Designing a minibinder against a thermonuclease family protein

How does a small protein hold on to a surface that mixes exposed strand edges, oily side chains and charges of both signs? Backbone groups need hydrogen-bond partners, nonpolar patches need covering, and any charge that loses its water needs something in return. That is the problem an 84-residue minibinder faces on this target, a thermonuclease family protein from Enterobacteriaceae.

The target sequence is MRVRLYGIDAPESKQAWGQKSKQALSTAVAGKTVKVVNHGPDVYGRELGTIWLDGYDINASMVDSGLAWVYRFQDEAVVPSYIKFDTGAKNASIGLWSDKSPIPPWEWRQINKKTEKPEKKTPRPNW

The starting binder is QPPTLEQVIAEFQALMRKYGKKPLKFPGPLEISLPASPSLSRREQRREERRIRRAIRRAFKRGEPVVYEMTVPKDGVRYDPRAQ

Predicted structure:
């Protein structure tokens, strides 16, 4: 079973901070037993979850550490409680916020959709 | 102060009331592979996964999340290829 991180939007694999976000998440949870709050599938049938380890919300910690953005649907935070972590990380120039003008993953996807070299017709991370 | 489990559940339920009990489009590609416990046989792992998926589907129709525990493999954090 594969679980996407509900309420946050991490940088893409080829985007700045993408590999650092993956590595930080792996350091936190790999090889450990986590609690999953599964919110059901996305439109592609993939599971959306909030990950808990030792009483900590791992999704929130990714935002708090400047390793992901708060995900917004129709301009509203899907998890409003994450907004304060986003603001805090930005104000403290933590993680991706240490970059002068960080590009959000949803903008990076649009830019790279137009410039990405032709590849095999497989589904790619959207949006 | 990090959100509590109850707060995360309540915020999800509020979202489902506002936008309906239908799947959302989530673009974030970072995911965790969560197999059944490593102590289970492959048959037991498949049975447990089917049971969990069934419970999730029923709870989603009610706008409710399902809570469970799983062990993340050492290589379990991955970027997901996008579906279109």
């Amino acid at each position: 079973m594969r679980v996407r991180l509900y309420g946050i939007d991490a940088p893409e694999s080829k985007q700045a901070w993408g590999q650092k976000s993956k590595q930080a998440l792996s350091t936190a949870v790999a090889g450990k037993t986590v609690k999953v709050v599964n919110h059901g599938p996305d439109v592609y049938g993939r599971e959306l979850g909030t990950i808990w380890l030792d009483g900590y919300d791992i999704n929130a910690s990714m935002v708090d550490s400047g390793l992901a953005w708060v995900y917004r649907f129709q301009d509203e935070a899907v998890v409003p409680s994450y907004i304060k972590f986003d603001t805090g990380a930005k104000n403290a120039s933590i993680g991706l916020w240490s970059d002068k003008s960080p590009i959000p993953p949803w903008e990076w996807r649009q830019i790279n959709k137009k410039t990405e070299k032709p590849e095999k017709k497989t589904p790619r991370p959207n949006w | 102060q990090p959100p509590t489990l109850e707060q995360v559940i309540a915020e999800f339920q509020a979202l489902m009331r506002k936008y309906g009990k239908k799947p959302l489009k989530f673009p974030g590609p970072l995911e965790i592979s969560l197999p059944a416990s490593p102590s289970l046989s492959r048959r037991e792992q498949r049975r447990e996964e089917r049971r969990i998926r069934r419970a999730i589907r029923r709870a989603f129709k009610r706008g409710e999340p399902v809570v469970y525990e799983m062990t993340v493999p050492k290589d379990g954090v991955r970027y997901d290829p996008r579906a279109q």

Structures and outcomes here are computed rather than measured, with each edit's effect inferred from the predicted interface. The starting binder lays two helices against the target, pairs two of its strands with the target's backbone, and adds contacts from a third strand and several loops. Each variant is compared with the parent sequence, meaning the best design up to that point. All edits are in the binder.

What happens when Y19F removes a hydroxyl from the first helix? The variant scores about level with the parent sequence and is not kept. Tyrosine rests against target F73 and Q74 and hydrogen-bonds to target E76. Phenylalanine keeps the packing and gives up the bond, which suggests that this bond is worth little, perhaps because water can replace it.

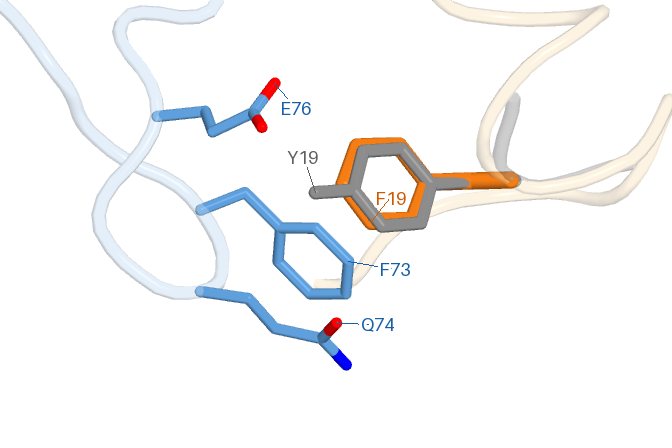
Y19F beside target F73, Q74 and E76, with the old side chain in gray, the new in orange and target residues in blue. The close-ups each come from a single predicted structure, whose polar contacts are dashed; the text counts only contacts that most of the models share.

And if F26H puts a polar ring in the loop after that helix? This is expected to help, and H26 enters the parent sequence. Both rings sit against target Y6, L48 and Y71, but histidine also hydrogen-bonds to the backbone of target G7. The likely advantage is that a ring nitrogen satisfies a polar group that phenylalanine cannot, without sacrificing the packing.

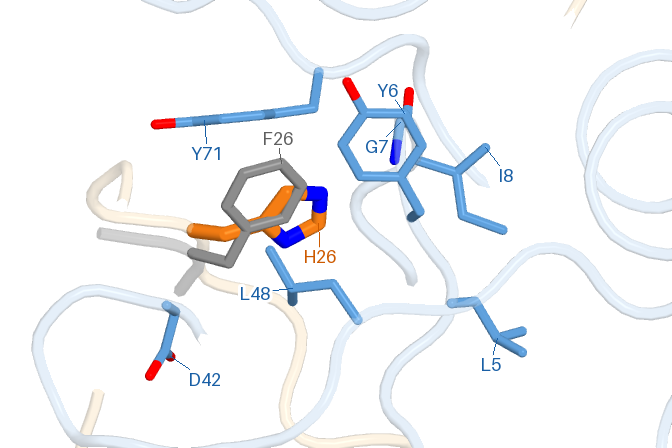
F26H among target residues including Y6, G7, L48 and Y71.

How does the binder fare with L5K in the first helix and F60V in the second? It scores below the parent sequence, so both edits are dropped. Lysine keeps leucine's contacts with target V37 and W52, but brings a positive charge close to target K35. Valine loses the hold that phenylalanine has on target P41. Repulsion and lost packing are both plausible costs, and this variant cannot separate them.

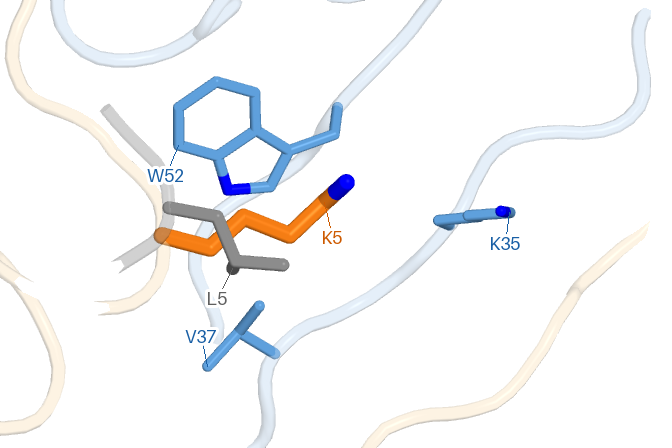
L5K near target K35, V37 and W52.

Suppose F12Y adds a hydroxyl in the first helix while H26F restores the loop's phenylalanine: what follows? The pair is expected to hurt and is set aside. Tyrosine keeps the contacts with target Y6 and H39 and adds a hydrogen bond to the H39 backbone. Binder position 26 remains well packed but loses its bond to target G7. That loss fits the earlier comparison of the two rings, although the separate effect of F12Y stays unknown.

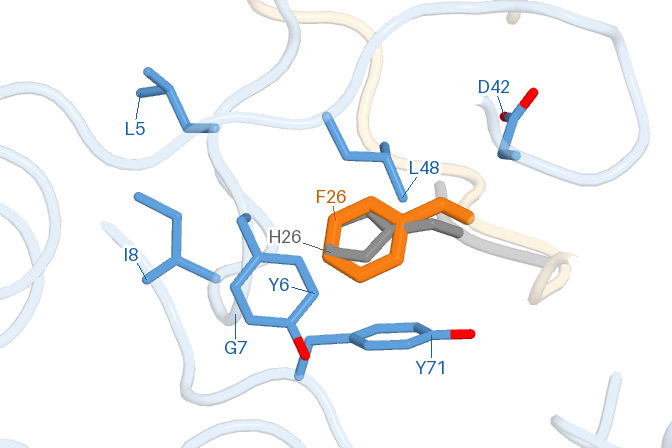
H26F with target Y6, G7, D42, L48 and Y71 around it.

What about P65M, in the loop leading into the second strand? Little change is predicted, and proline stays. Proline touches target V37, while the longer methionine also reaches target N38 and H39. Contacts elsewhere both appear and disappear, so touching more residues at one position need not improve the interface as a whole.

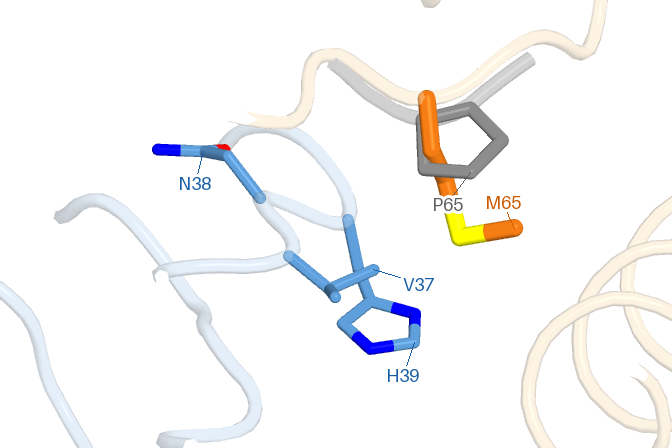
P65M alongside target V37, N38 and H39.

What does E11M do, exchanging a charge in the first helix for a nonpolar chain? This variant scores far below the parent sequence and is discarded. Glutamate lies against target P80 and S81 and hydrogen-bonds to both the side chain and the backbone of S81. Methionine makes neither bond and contacts target V79 instead. A carboxylate suits the start of a helix, where backbone NH groups lack partners, and losing that arrangement probably explains much of the drop.

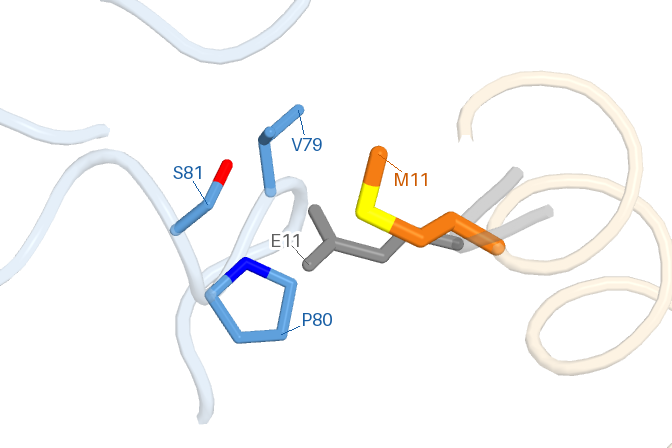
E11M next to target V79, P80 and S81.

Now take F60Y in the second helix with R78E in the third strand: which way does it go? The result is expected to be a much weaker binder, and neither edit is kept. Tyrosine only grazes target H39, G40 and P41, where phenylalanine sits against P41. Arginine 78 of the binder hardly meets target K22, whereas glutamate forms a salt bridge with target R2. Even a new salt bridge can accompany a large loss, though the blame cannot be assigned to either edit alone.

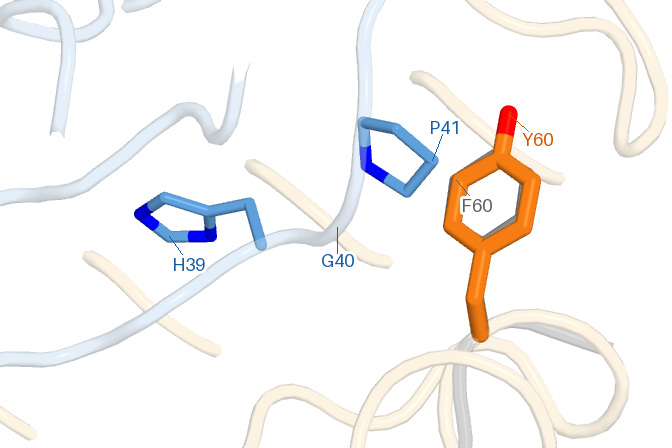
F60Y facing target H39, G40 and P41.

What of F60H combined with E69V in the second strand? Together they are expected to hurt badly, so the parent sequence stands. Histidine makes only glancing contact with target G40 and P41. Glutamate lies along target K35, while the short, branched valine merely brushes target T33, V34 and K35. Packing loosens at two places at once, and either or both may be responsible.

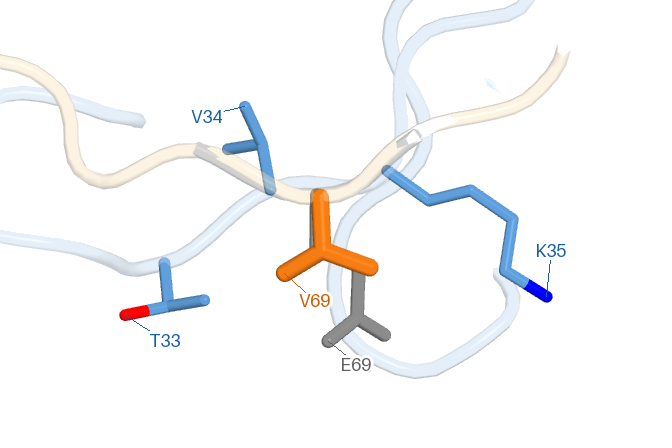
E69V opposite target T33, V34 and K35.

Back in the first helix, how does L5E compare? It scores above the parent sequence and is carried forward. Like leucine, glutamate contacts target V37 and W52, and it adds a salt bridge with target K35. Its methylene groups can cover a nonpolar patch while its tip meets the charge at the edge. This reading also fits the earlier lysine, which offers the same packing with the opposite charge, albeit alongside another edit.

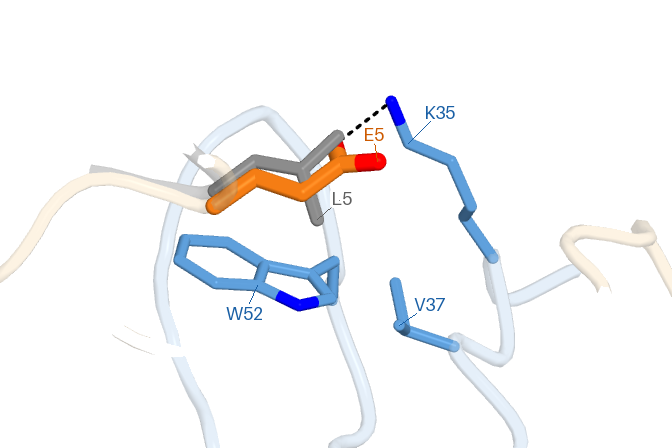
L5E with target K35, V37 and W52.

What should we expect from I56Y in the second helix plus V77Q in the third strand? The prediction is a weaker binder, and both edits are left behind. Tyrosine meets the same target residues as isoleucine, namely M1, N38 and E47. Valine nestles against target K22, L25 and S26, whereas glutamine finds no lasting partner. Losing that compact nonpolar contact is the more visible cost, but tyrosine's bulk may matter too.

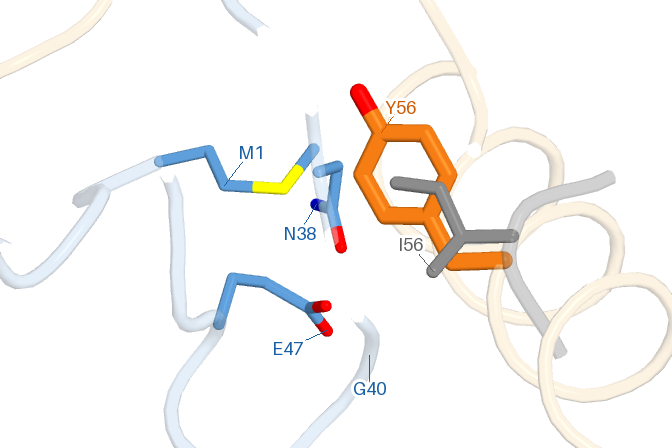
I56Y near target M1, N38, G40 and E47.

And if two residues shrink, through I56V in that helix and A83G near the C terminus? The pair is expected to help, and both join the parent sequence. Valine keeps target N38, leaves M1 and E47, and picks up G40. Alanine only skims target E12, and glycine only skims R4 and E12, but the backbone of neighboring binder Q84 gains a hydrogen bond to target E12. The helix may fit better, or glycine may let the tail settle; neither edit can claim the credit alone.

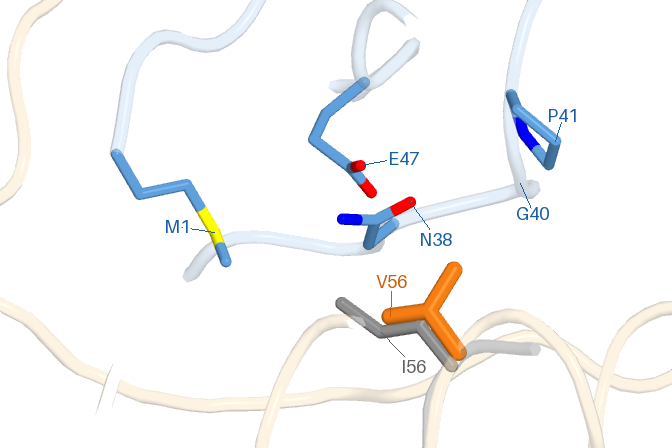
I56V amid target M1, N38, G40, P41 and E47.

What happens when V56M changes that helix position by itself? Methionine scores below valine, which is retained. The longer chain returns to target M1 and E47, keeps N38 and gives up G40, reproducing the pattern of isoleucine and tyrosine. Because this edit stands alone, it supports the inference that a compact side chain fits here best.

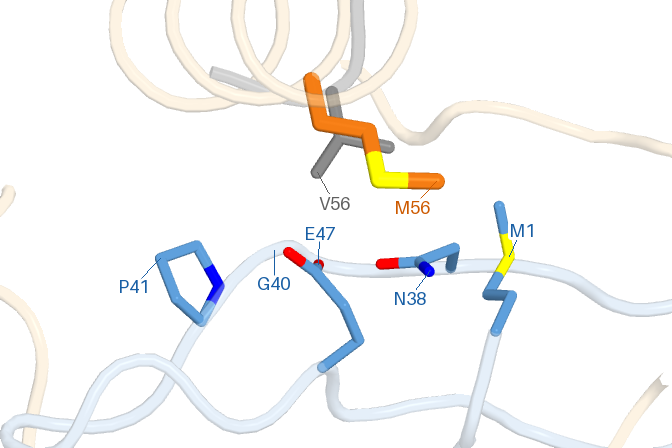
V56M shown with target M1, N38, G40, P41 and E47.

How about F60A, with no other edit? It is expected to hurt, so phenylalanine remains. Alanine scarcely reaches target P41, and binder P23 loses its contact with that proline as well. Aromatic faces pack well against proline rings, which is probably what phenylalanine contributes. The variants with valine, tyrosine and histidine here also loosen this contact, so merely having a ring does not appear to be enough.

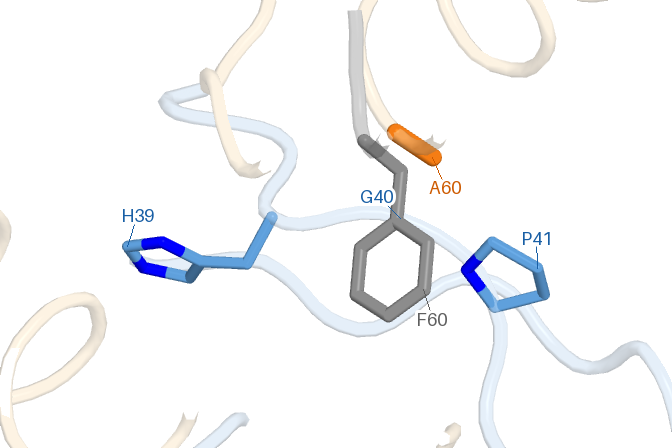
F60A beside target H39, G40 and P41.

What if Y19V takes the whole ring from that first-helix position? The variant scores much the same as the parent sequence, which keeps its tyrosine. At this stage tyrosine contacts target F73 and Q74 and hydrogen-bonds to Q74, while valine touches only F73. Taken with Y19F, this suggests that modest nonpolar contact with target F73 is sufficient.

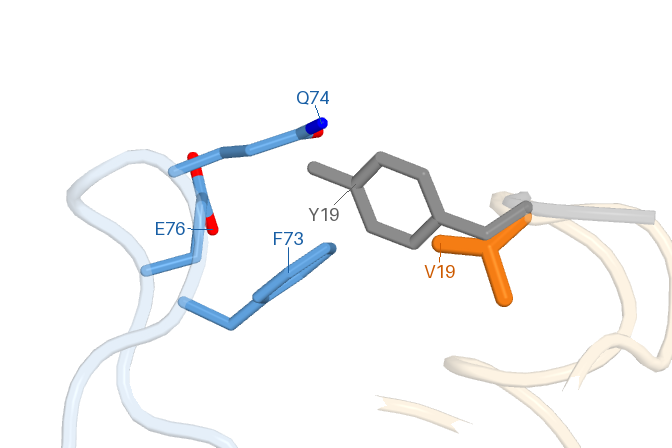
Y19V near target F73, Q74 and E76.

Where does P35V, at the end of the first strand, leave the design? It is expected to be a stronger binder and becomes the parent sequence. Proline hardly reaches target M1 and valine has no consistent target contact, so direct contacts do not explain the gain. Elsewhere, binder M70 meets target M1 and the backbone of binder G83 bonds to target R4, while the second helix loses some contacts. Valine favors strands and restores a backbone NH, so an effect on the binder's own shape is possible.

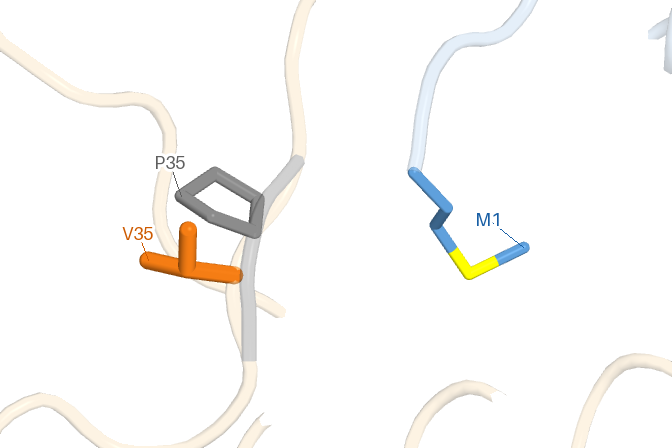
P35V and target M1.

What comes of Q84D, which puts an acidic side chain on the binder's C-terminal residue? It is expected neither to help nor to hurt, and is not adopted. Both residues touch target R109 and hydrogen-bond through their backbone to target R4 and R46. Aspartate gains no salt bridge despite these arginines, so the main chain seems to do most of the work.

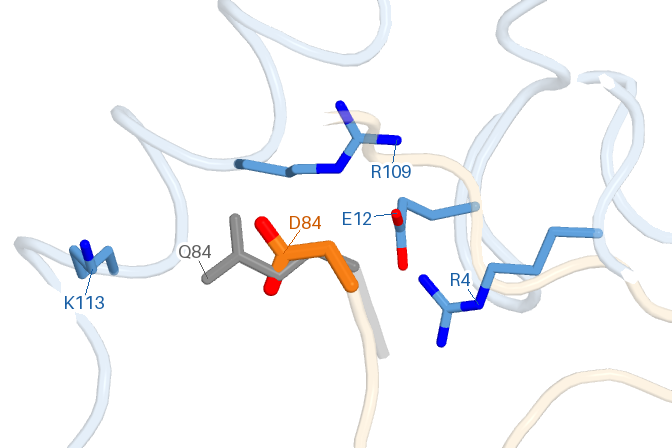
Q84D among target R4, E12, R109 and K113.

How much changes when Y79F removes a hydroxyl from the third strand? The two versions score about alike, and tyrosine stays. Phenylalanine loses the hydrogen bonds to the backbone of target P11 and G18, along with the packing on P11, but still lies against target E12, S13, G18 and K22. Those bonds may only just repay the cost of taking the hydroxyl out of water.

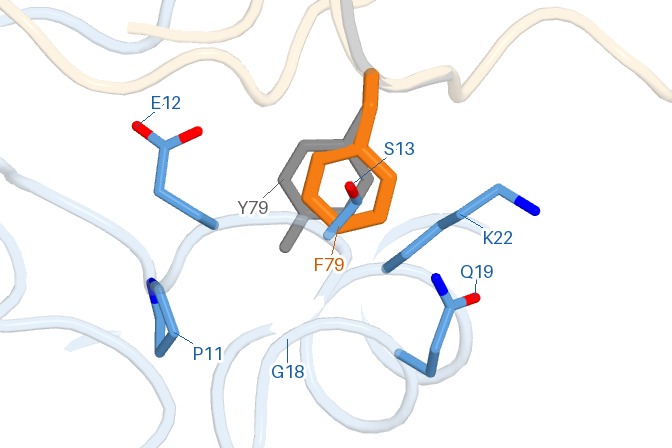
Y79F against target P11, E12, S13, G18, Q19 and K22.

And L24R, which adds a charge to the loop after the first helix? It scores on a par with the parent sequence, so leucine is kept. Either residue rests on target F73 and makes a main-chain hydrogen bond with the backbone of target V43. Arginine's long stem can presumably stand in for leucine, and the backbone bond needs no particular side chain.

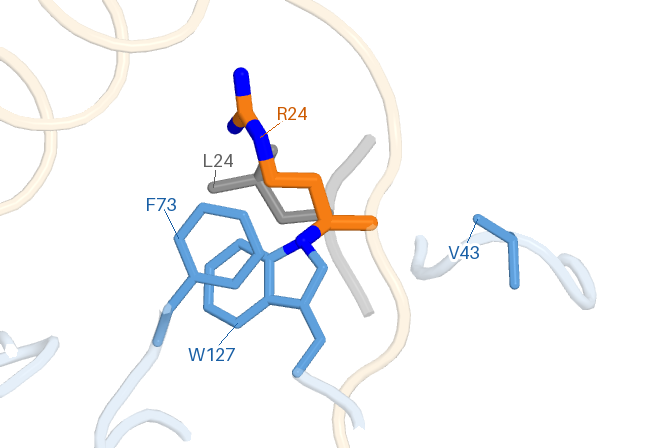
L24R with target V43, F73 and W127.

The best design overall carries L5E, F26H, P35V, I56V and A83G. It scores far above the starting binder, and its interface is predicted with confidence.

Its sequence is QPPTEEQVIAEFQALMRKYGKKPLKHPGPLEISLVASPSLSRREQRREERRIRRAVRRAFKRGEPVVYEMTVPKDGVRYDPRGQ

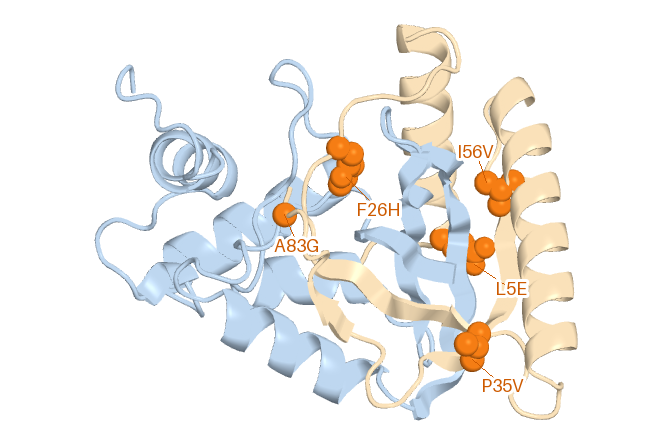
The whole final complex, with the target in pale blue, the binder in pale orange and the side chains that differ from the start as orange spheres.

So what does this target want from a binder? The predictions favor a frame of backbone pairing, with binder I32 and L34 along target V3 and M1, and the binder's second strand along target G31 to N38. On that frame they favor polar side chains with specific partners: glutamate at binder position 11 for target S81, histidine at 26 for the backbone of target G7, and glutamate at 5 for target K35. For packing, they favor phenylalanine at binder position 60 against target P41 and a compact valine at 56. Valine at 35 seems to help indirectly, while the support for valine at 77 and glycine at 83 comes only from paired edits.

The predictions argue against methionine at binder positions 11 and 56, against replacing the phenylalanine at 60 and, less certainly, against a positive charge beside target K35. Binder positions 19, 24, 65, 79 and 84 tolerate the replacements tried, all of which preserve at least part of the original packing.